# Shaping a minibinder against an HxlR family regulator

The starting design is a 78-residue helical minibinder that lays its second helix across an HxlR family transcriptional regulator from Actinomycetes, with support from its third helix. All structures and effects described here come from computation, not from experiment.

Target sequence: MLPEHLDPDALLWDLHRRIVPENLPAAPTLVEFRFPEHGPRPYYLLARRPDVTVCDEDGGHPVALRIEADLDALTRYWLGEVGWSHLLRADLITLTGPSTLRRAFPTWFSGYLLAAKSA

Starting design: GIFKWFFEVFIEIYRIIVRIALSGDGKKSEKLKELLPELPDYLDFLFRLAKKHGMSPEEVRKRVERRVRRALKEILSQ

The predicted pose of the binder on its target:
Amino acid sequence: MLPEHLDPDALLWDLHRRIVPENLPAAPTLVEFRFPEHGPRPYYLLARRPDVTVCDEDGGHPVALRIEADLDALTRYWLGEVGWSHLLRADLITLTGPSTLRRAFPTWFSGYLLAAKSA
Amino acid sequence: GIFKWFFEVFIEIYRIIVRIALSGDGKKSEKLKELLPELPDYLDFLFRLAKKHGMSPEEVRKRVERRVRRALKEILSQ
Repeated sequence: MLPEHLDPDALLWDLHRRIVPENLPAAPTLVEFRFPEHGPRPYYLLARRPDVTVCDEDGGHPVALRIEADLDALTRYWLGEVGWSHLLRADLITLTGPSTLRRAFPTWFSGYLLAAKSA
Repeated sequence: GIFKWFFEVFIEIYRIIVRIALSGDGKKSEKLKELLPELPDYLDFLFRLAKKHGMSPEEVRKRVERRVRRALKEILSQ
């Protein structure tokens, strides 16, 4: 198990470099993250095919998808230790926005083969 | 620095890959070829996570190496 005190910047940086370009939205789509146990500061990802950018501010874009997450749990998801459905059922992640974006969001990123036990 | 420990873990993983290639197991060899491109980024992410909690460099290296070896064993055991 990895150390219990994580930094959102480390996770978001890794997400932004492990994208699936064809799954990203064509139009600029701003995602706002909040990690309540790590302070009130929001974090932003701007998705626009073929890239995702980590942003300090909203950049004038309306927030299309808001995500509130337990940082340790989301990091464990990214490492393949827990599944996306588990995060949702346990209320370890909450997504607010259009249902199409909520369902698509996890498909924007390609987890590591070494992390996932996919079949 | 951190590059030394990254390199040491990478070398250990590379030795596992060579041993499997020499065994003639084509299925495991092809599986390992899929893993190689992501290995540097995966190691970098694991080191970033461990480093943020003030662990000594040797502790970081050992935890990262143990995790990667376990994952490789699971993937290759099919």

Binder Phe45 and Leu49 cover a hydrophobic patch around target Leu79, while binder Leu35, Tyr42 and helix 3 gather around target Leu114. Salt bridges flank these contacts. Below, target residues are marked as such, and all others belong to the binder.

## The face of helix 2

Problem: What does Glu38Gly/Asp41Ser do to the starting design?

Solution: The predicted effect is strongly negative, and no reliable binding pose emerges. Glu38 pairs with target Arg18 and hydrogen-bonds to the backbone of target Leu113 and Leu114, while Asp41 pairs with target Arg17. The variant removes both charges, and glycine may also loosen the helix.

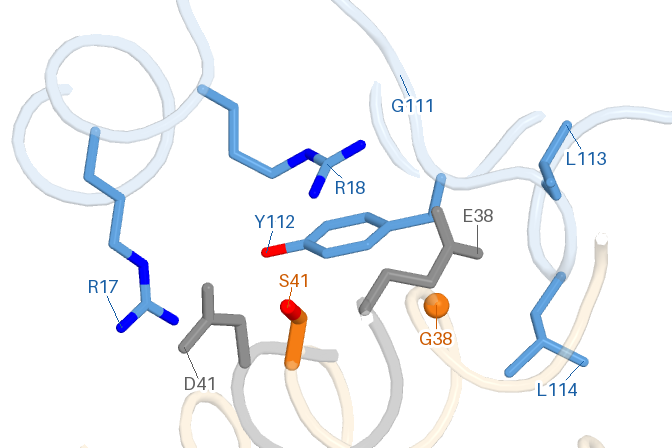
Glu38Gly/Asp41Ser near target Arg17 and Arg18, with old side chains gray, new ones orange and target residues blue. Each close-up shows one of several predicted models, with close polar atoms joined by dashes; some don't hold up in repeat predictions, and the text doesn't count them.

Problem: How does Phe45Trp/Glu74Asn fare?

Solution: It ranks far lower, with its placement uncertain. Phe45 rests against target Leu11, Asp14, Trp78 and Leu79, where tryptophan may be too bulky. Glu74 only grazes target Lys117.

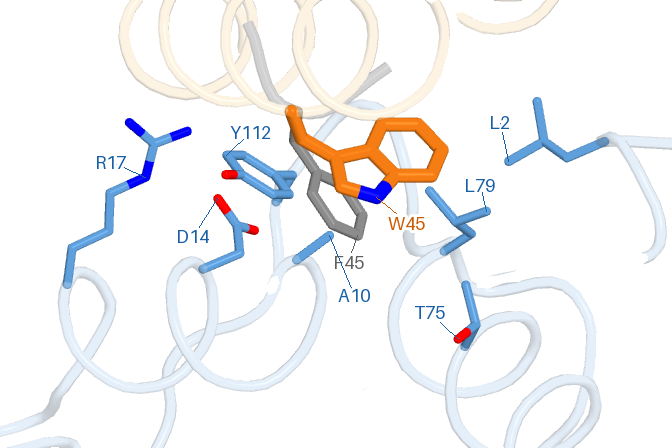
Phe45Trp with target Asp14, Thr75 and Leu79.

Problem: What follows from Leu49Ile/Lys52Gln?

Solution: The pair is predicted to be very damaging, leaving no dependable pose. Leu49 contacts target Thr75 and Leu79, which isoleucine, branched near the backbone, may fit poorly. Glutamine cannot reproduce the salt bridge from Lys52 to target Asp7.

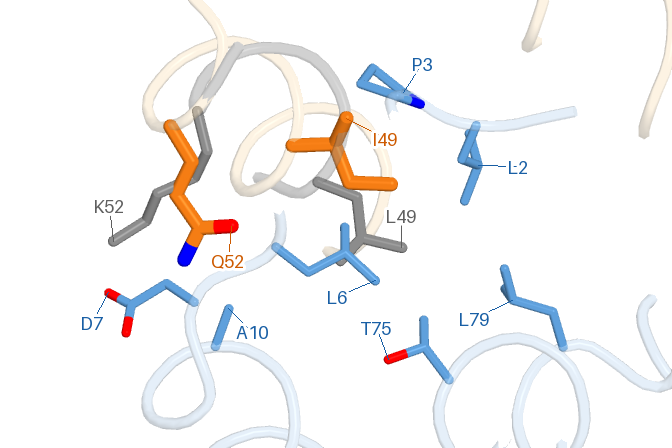
Leu49Ile/Lys52Gln with target Asp7, Thr75 and Leu79.

Problem: What is the effect of Asp41Trp/Phe45Tyr?

Solution: It is predicted to be very harmful, and the binder finds no clear position. Tryptophan removes the charge facing target Arg17, while tyrosine brings a hydroxyl to a largely hydrophobic patch. The starting design remains the best design so far.

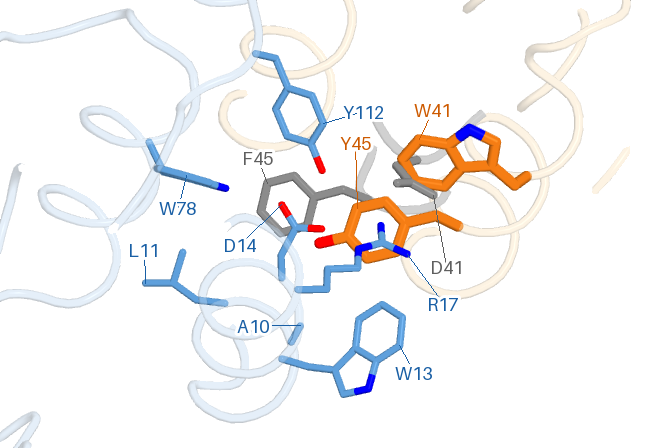
Asp41Trp/Phe45Tyr with target Leu11, Arg17 and Trp78.

## The end of helix 2 and the neighboring helices

Problem: How does Leu49Phe/Ser77Ala compare?

Solution: It ranks higher and becomes the best design so far. Phe49 keeps leucine's contacts with target Thr75 and Leu79 and adds target Leu6, Asp72 and Arg76. The binder shifts: Tyr42 gains a hydrogen bond to the target Leu79 backbone, and Asp44 loses its salt bridge to target Arg17. Position 77 makes no lasting contact, so the broader ring is the likelier, though unproven, cause.

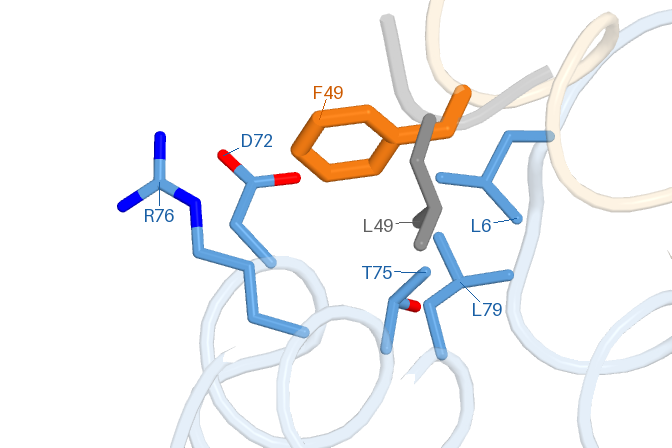
Leu49Phe with target Leu6, Asp72, Thr75, Arg76 and Leu79.

Problem: What does Arg48Leu/Glu74Asn do to this design?

Solution: The predicted effect is sharply negative, with no trustworthy pose. Arg48 now lies along target Glu4, His5, Leu6 and Ala10 and hydrogen-bonds to the target His5 backbone, which leucine's side chain cannot do. Glu74 rests against target Ser118.

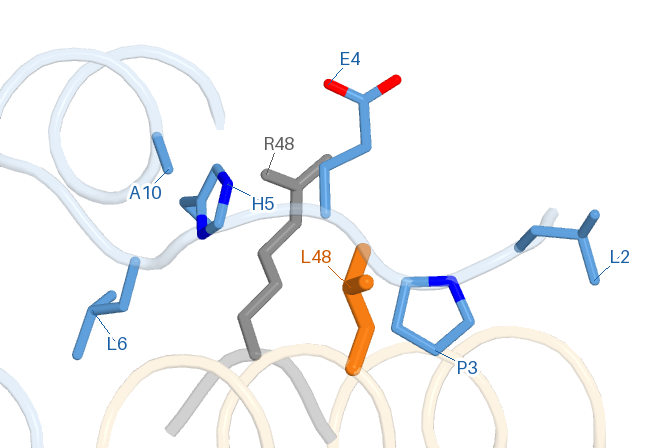
Arg48Leu with target Glu4, His5, Leu6 and Ala10.

Problem: Where does Phe6Trp/Lys52Ser rank?

Solution: It ranks lower. Ser52 hydrogen-bonds to the target Leu6 backbone but gives up lysine's salt bridge to target Asp72 and hydrogen bond to target His38. Arg48 also loses hold of target His5 and Leu6. Trp6 merely brushes target Pro3, apparently too little to compensate.

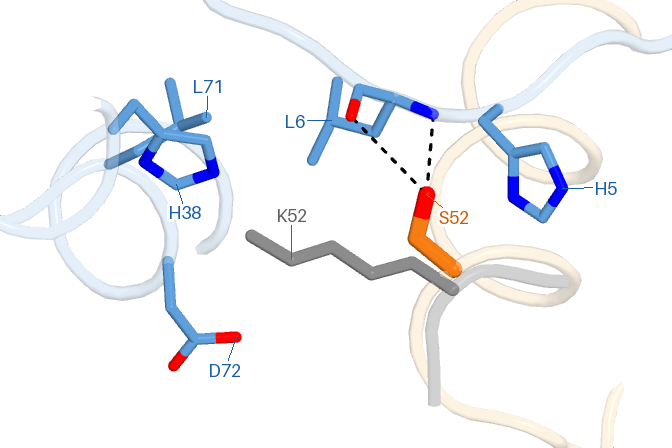
Lys52Ser with target Leu6, His38 and Asp72.

Problem: What comes of Phe6His/Glu74Ala?

Solution: It is predicted to be highly damaging, and the pose becomes uncertain. Phe6 has no regular target contact and Glu74 meets only target Ser118, so the contacts do not explain a loss this large.

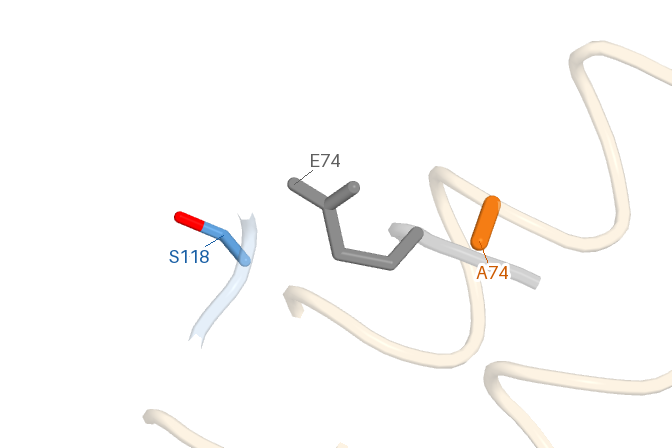
Glu74Ala with target Ser118.

## Around target Leu79

Problem: How does Phe45Leu/Leu46Tyr perform?

Solution: It is predicted to be advantageous and is carried forward. Leu45 covers less than phenylalanine, keeping only target Thr75 and Leu79. Tyr46 preserves the contact with target Leu79 and adds a hydrogen bond to target Glu81, while Glu38 regains one to the target Leu114 backbone. The smaller residue may help the helix settle, but the two contributions cannot be separated.

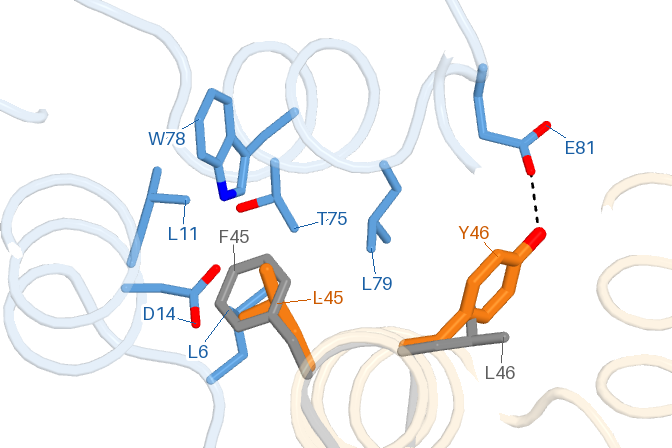
Phe45Leu/Leu46Tyr with target Thr75, Leu79 and Glu81.

Problem: What happens with Tyr46Val/Arg48Gln?

Solution: The predicted effect is negative. The binder sits differently, and Val46 no longer reaches target Leu79 or Glu81. Gln48 just skims target Trp13, whereas arginine hydrogen-bonded to the backbone of target Pro3 and His5. Both sites seem to need a long side chain with a polar tip.

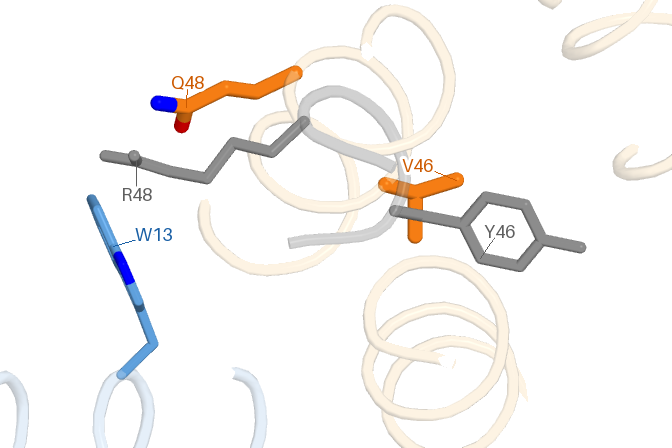
Tyr46Val/Arg48Gln with target Trp13.

Problem: How does Tyr42Trp/Phe49Leu compare?

Solution: It ranks much lower, without a convincing pose. Tyr42 links target Leu79 to target Tyr112 and Leu114, and tryptophan may fit that space poorly. Leucine at 49 probably surrenders phenylalanine's wider coverage.

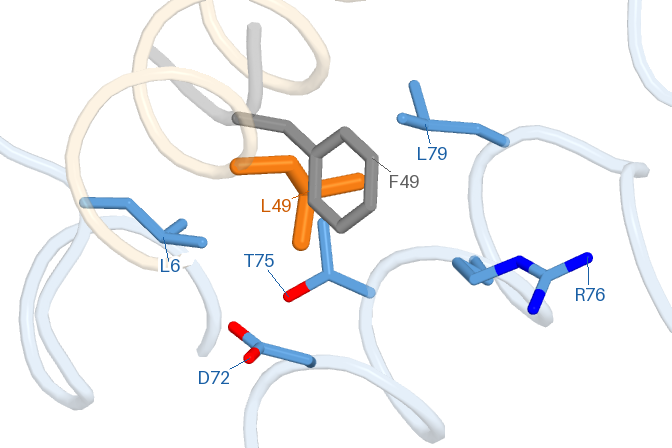
Phe49Leu with target Leu6, Arg76 and Leu79.

## The Tyr112 loop and the edges of the site

Problem: What does Glu34Tyr/Tyr42Trp do?

Solution: It is predicted to be very harmful. Position 34 hardly meets target Leu113 with either side chain. Trp42 hydrogen-bonds to the backbone of target Leu79 and Leu114, but both it and Asp41 lose contact with target Tyr112. Tryptophan features in two poor variants, suggesting that tyrosine suits this space better.

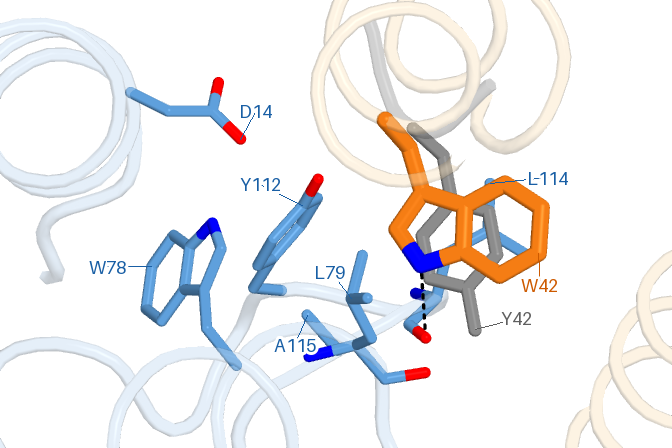
Tyr42Trp with target Leu79, Tyr112 and Leu114.

Problem: Where does Glu34Tyr/Asp41Gln rank?

Solution: It ranks far lower and has no well-defined pose. Neutral glutamine cannot keep Asp41's salt bridge to target Arg17. Tyr34 may share the blame, although this position sits at the fringe.

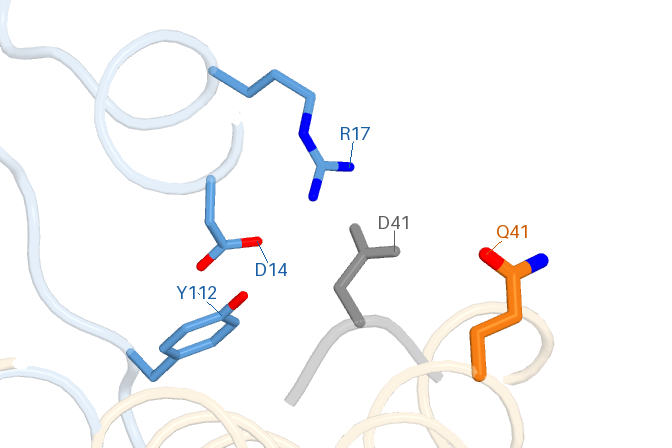
Asp41Gln with target Asp14, Arg17 and Tyr112.

Problem: What follows from Glu34Ala/Tyr42Lys?

Solution: The predicted effect is strongly negative, with placement again in doubt. Glu34 has little contact to lose. Lys42 replaces a ring with a flexible, charged chain among target Leu79, Tyr112 and Leu114, probably a poor match.

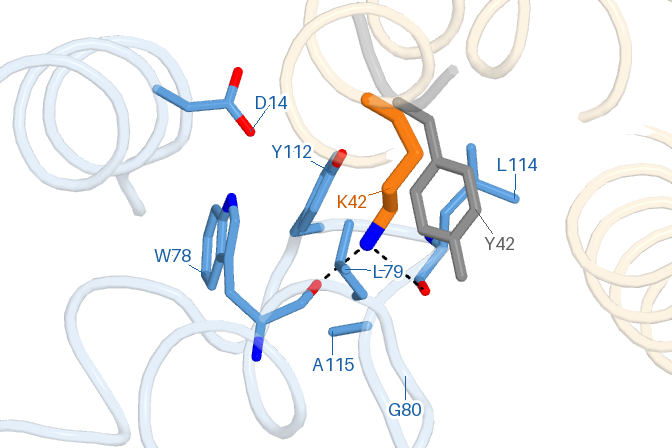
Tyr42Lys with target Leu79, Tyr112 and Leu114.

Problem: How does Glu38Gln/Glu74Gly fare?

Solution: It is predicted to be severely damaging, yielding no credible pose. Glutamine keeps Glu38's size but lacks the charge that pairs with target Arg18. Glu74 only skirts target Ser118 and Ala119, though glycine could weaken helix 3.

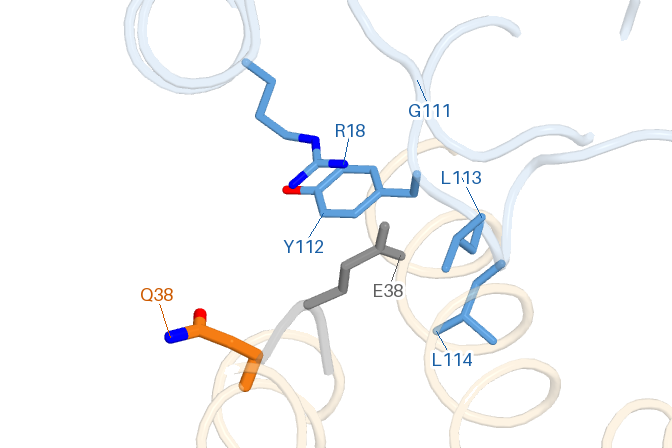
Glu38Gln with target Arg18, Leu113 and Leu114.

Problem: What is the effect of His53Asn/Glu74Asn?

Solution: It is predicted to be helpful, and both mutations are kept. Asn53 retains histidine's hydrogen bond to target Asp72 with less packing, and Asn74 lightly touches target Ala116, Lys117 and Ala119. These contacts do not explain the gain. The result does suggest that Phe45Trp and Arg48Leu caused the earlier losses involving Glu74Asn.

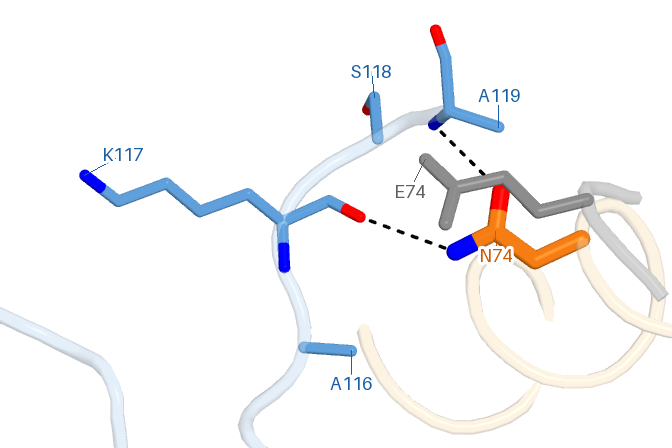
Glu74Asn with target Ala116, Lys117, Ser118 and Ala119.

## The whole interface

The best design overall carries Phe45Leu/Leu46Tyr/Leu49Phe/His53Asn/Glu74Asn/Ser77Ala. It ranks far higher than the start, and its interface is predicted with confidence.

Final design: GIFKWFFEVFIEIYRIIVRIALSGDGKKSEKLKELLPELPDYLDLYFRFAKKNGMSPEEVRKRVERRVRRALKNILAQ

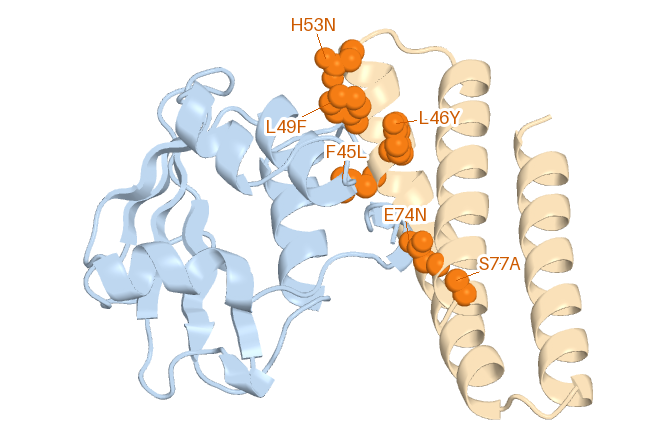
The final complex, with the target pale blue, the binder pale orange and side chains that differ from the start as orange spheres.

The predictions favor a hydrophobic center around target Leu79, with Tyr42, a compact Leu45, a broad Phe49, and Tyr46 reaching target Glu81. Leu35 and Val68 add nonpolar cover for target Leu114.

Around that center, they favor acidic residues at 38 and 41 facing target Arg18 and Arg17. Long basic side chains suit 48, along the target's N-terminal backbone, and 52 and 67, opposite target Asp72 and Glu81. A small polar residue at 53 can hydrogen-bond to target Asp72.

They disfavor neutralizing the charges at 38, 41, 48 or 52, shortening 46 or 49, placing tryptophan or lysine at 42, and enlarging 45 to tryptophan or tyrosine. Every variant carries paired mutations, so each single-position preference remains an inference.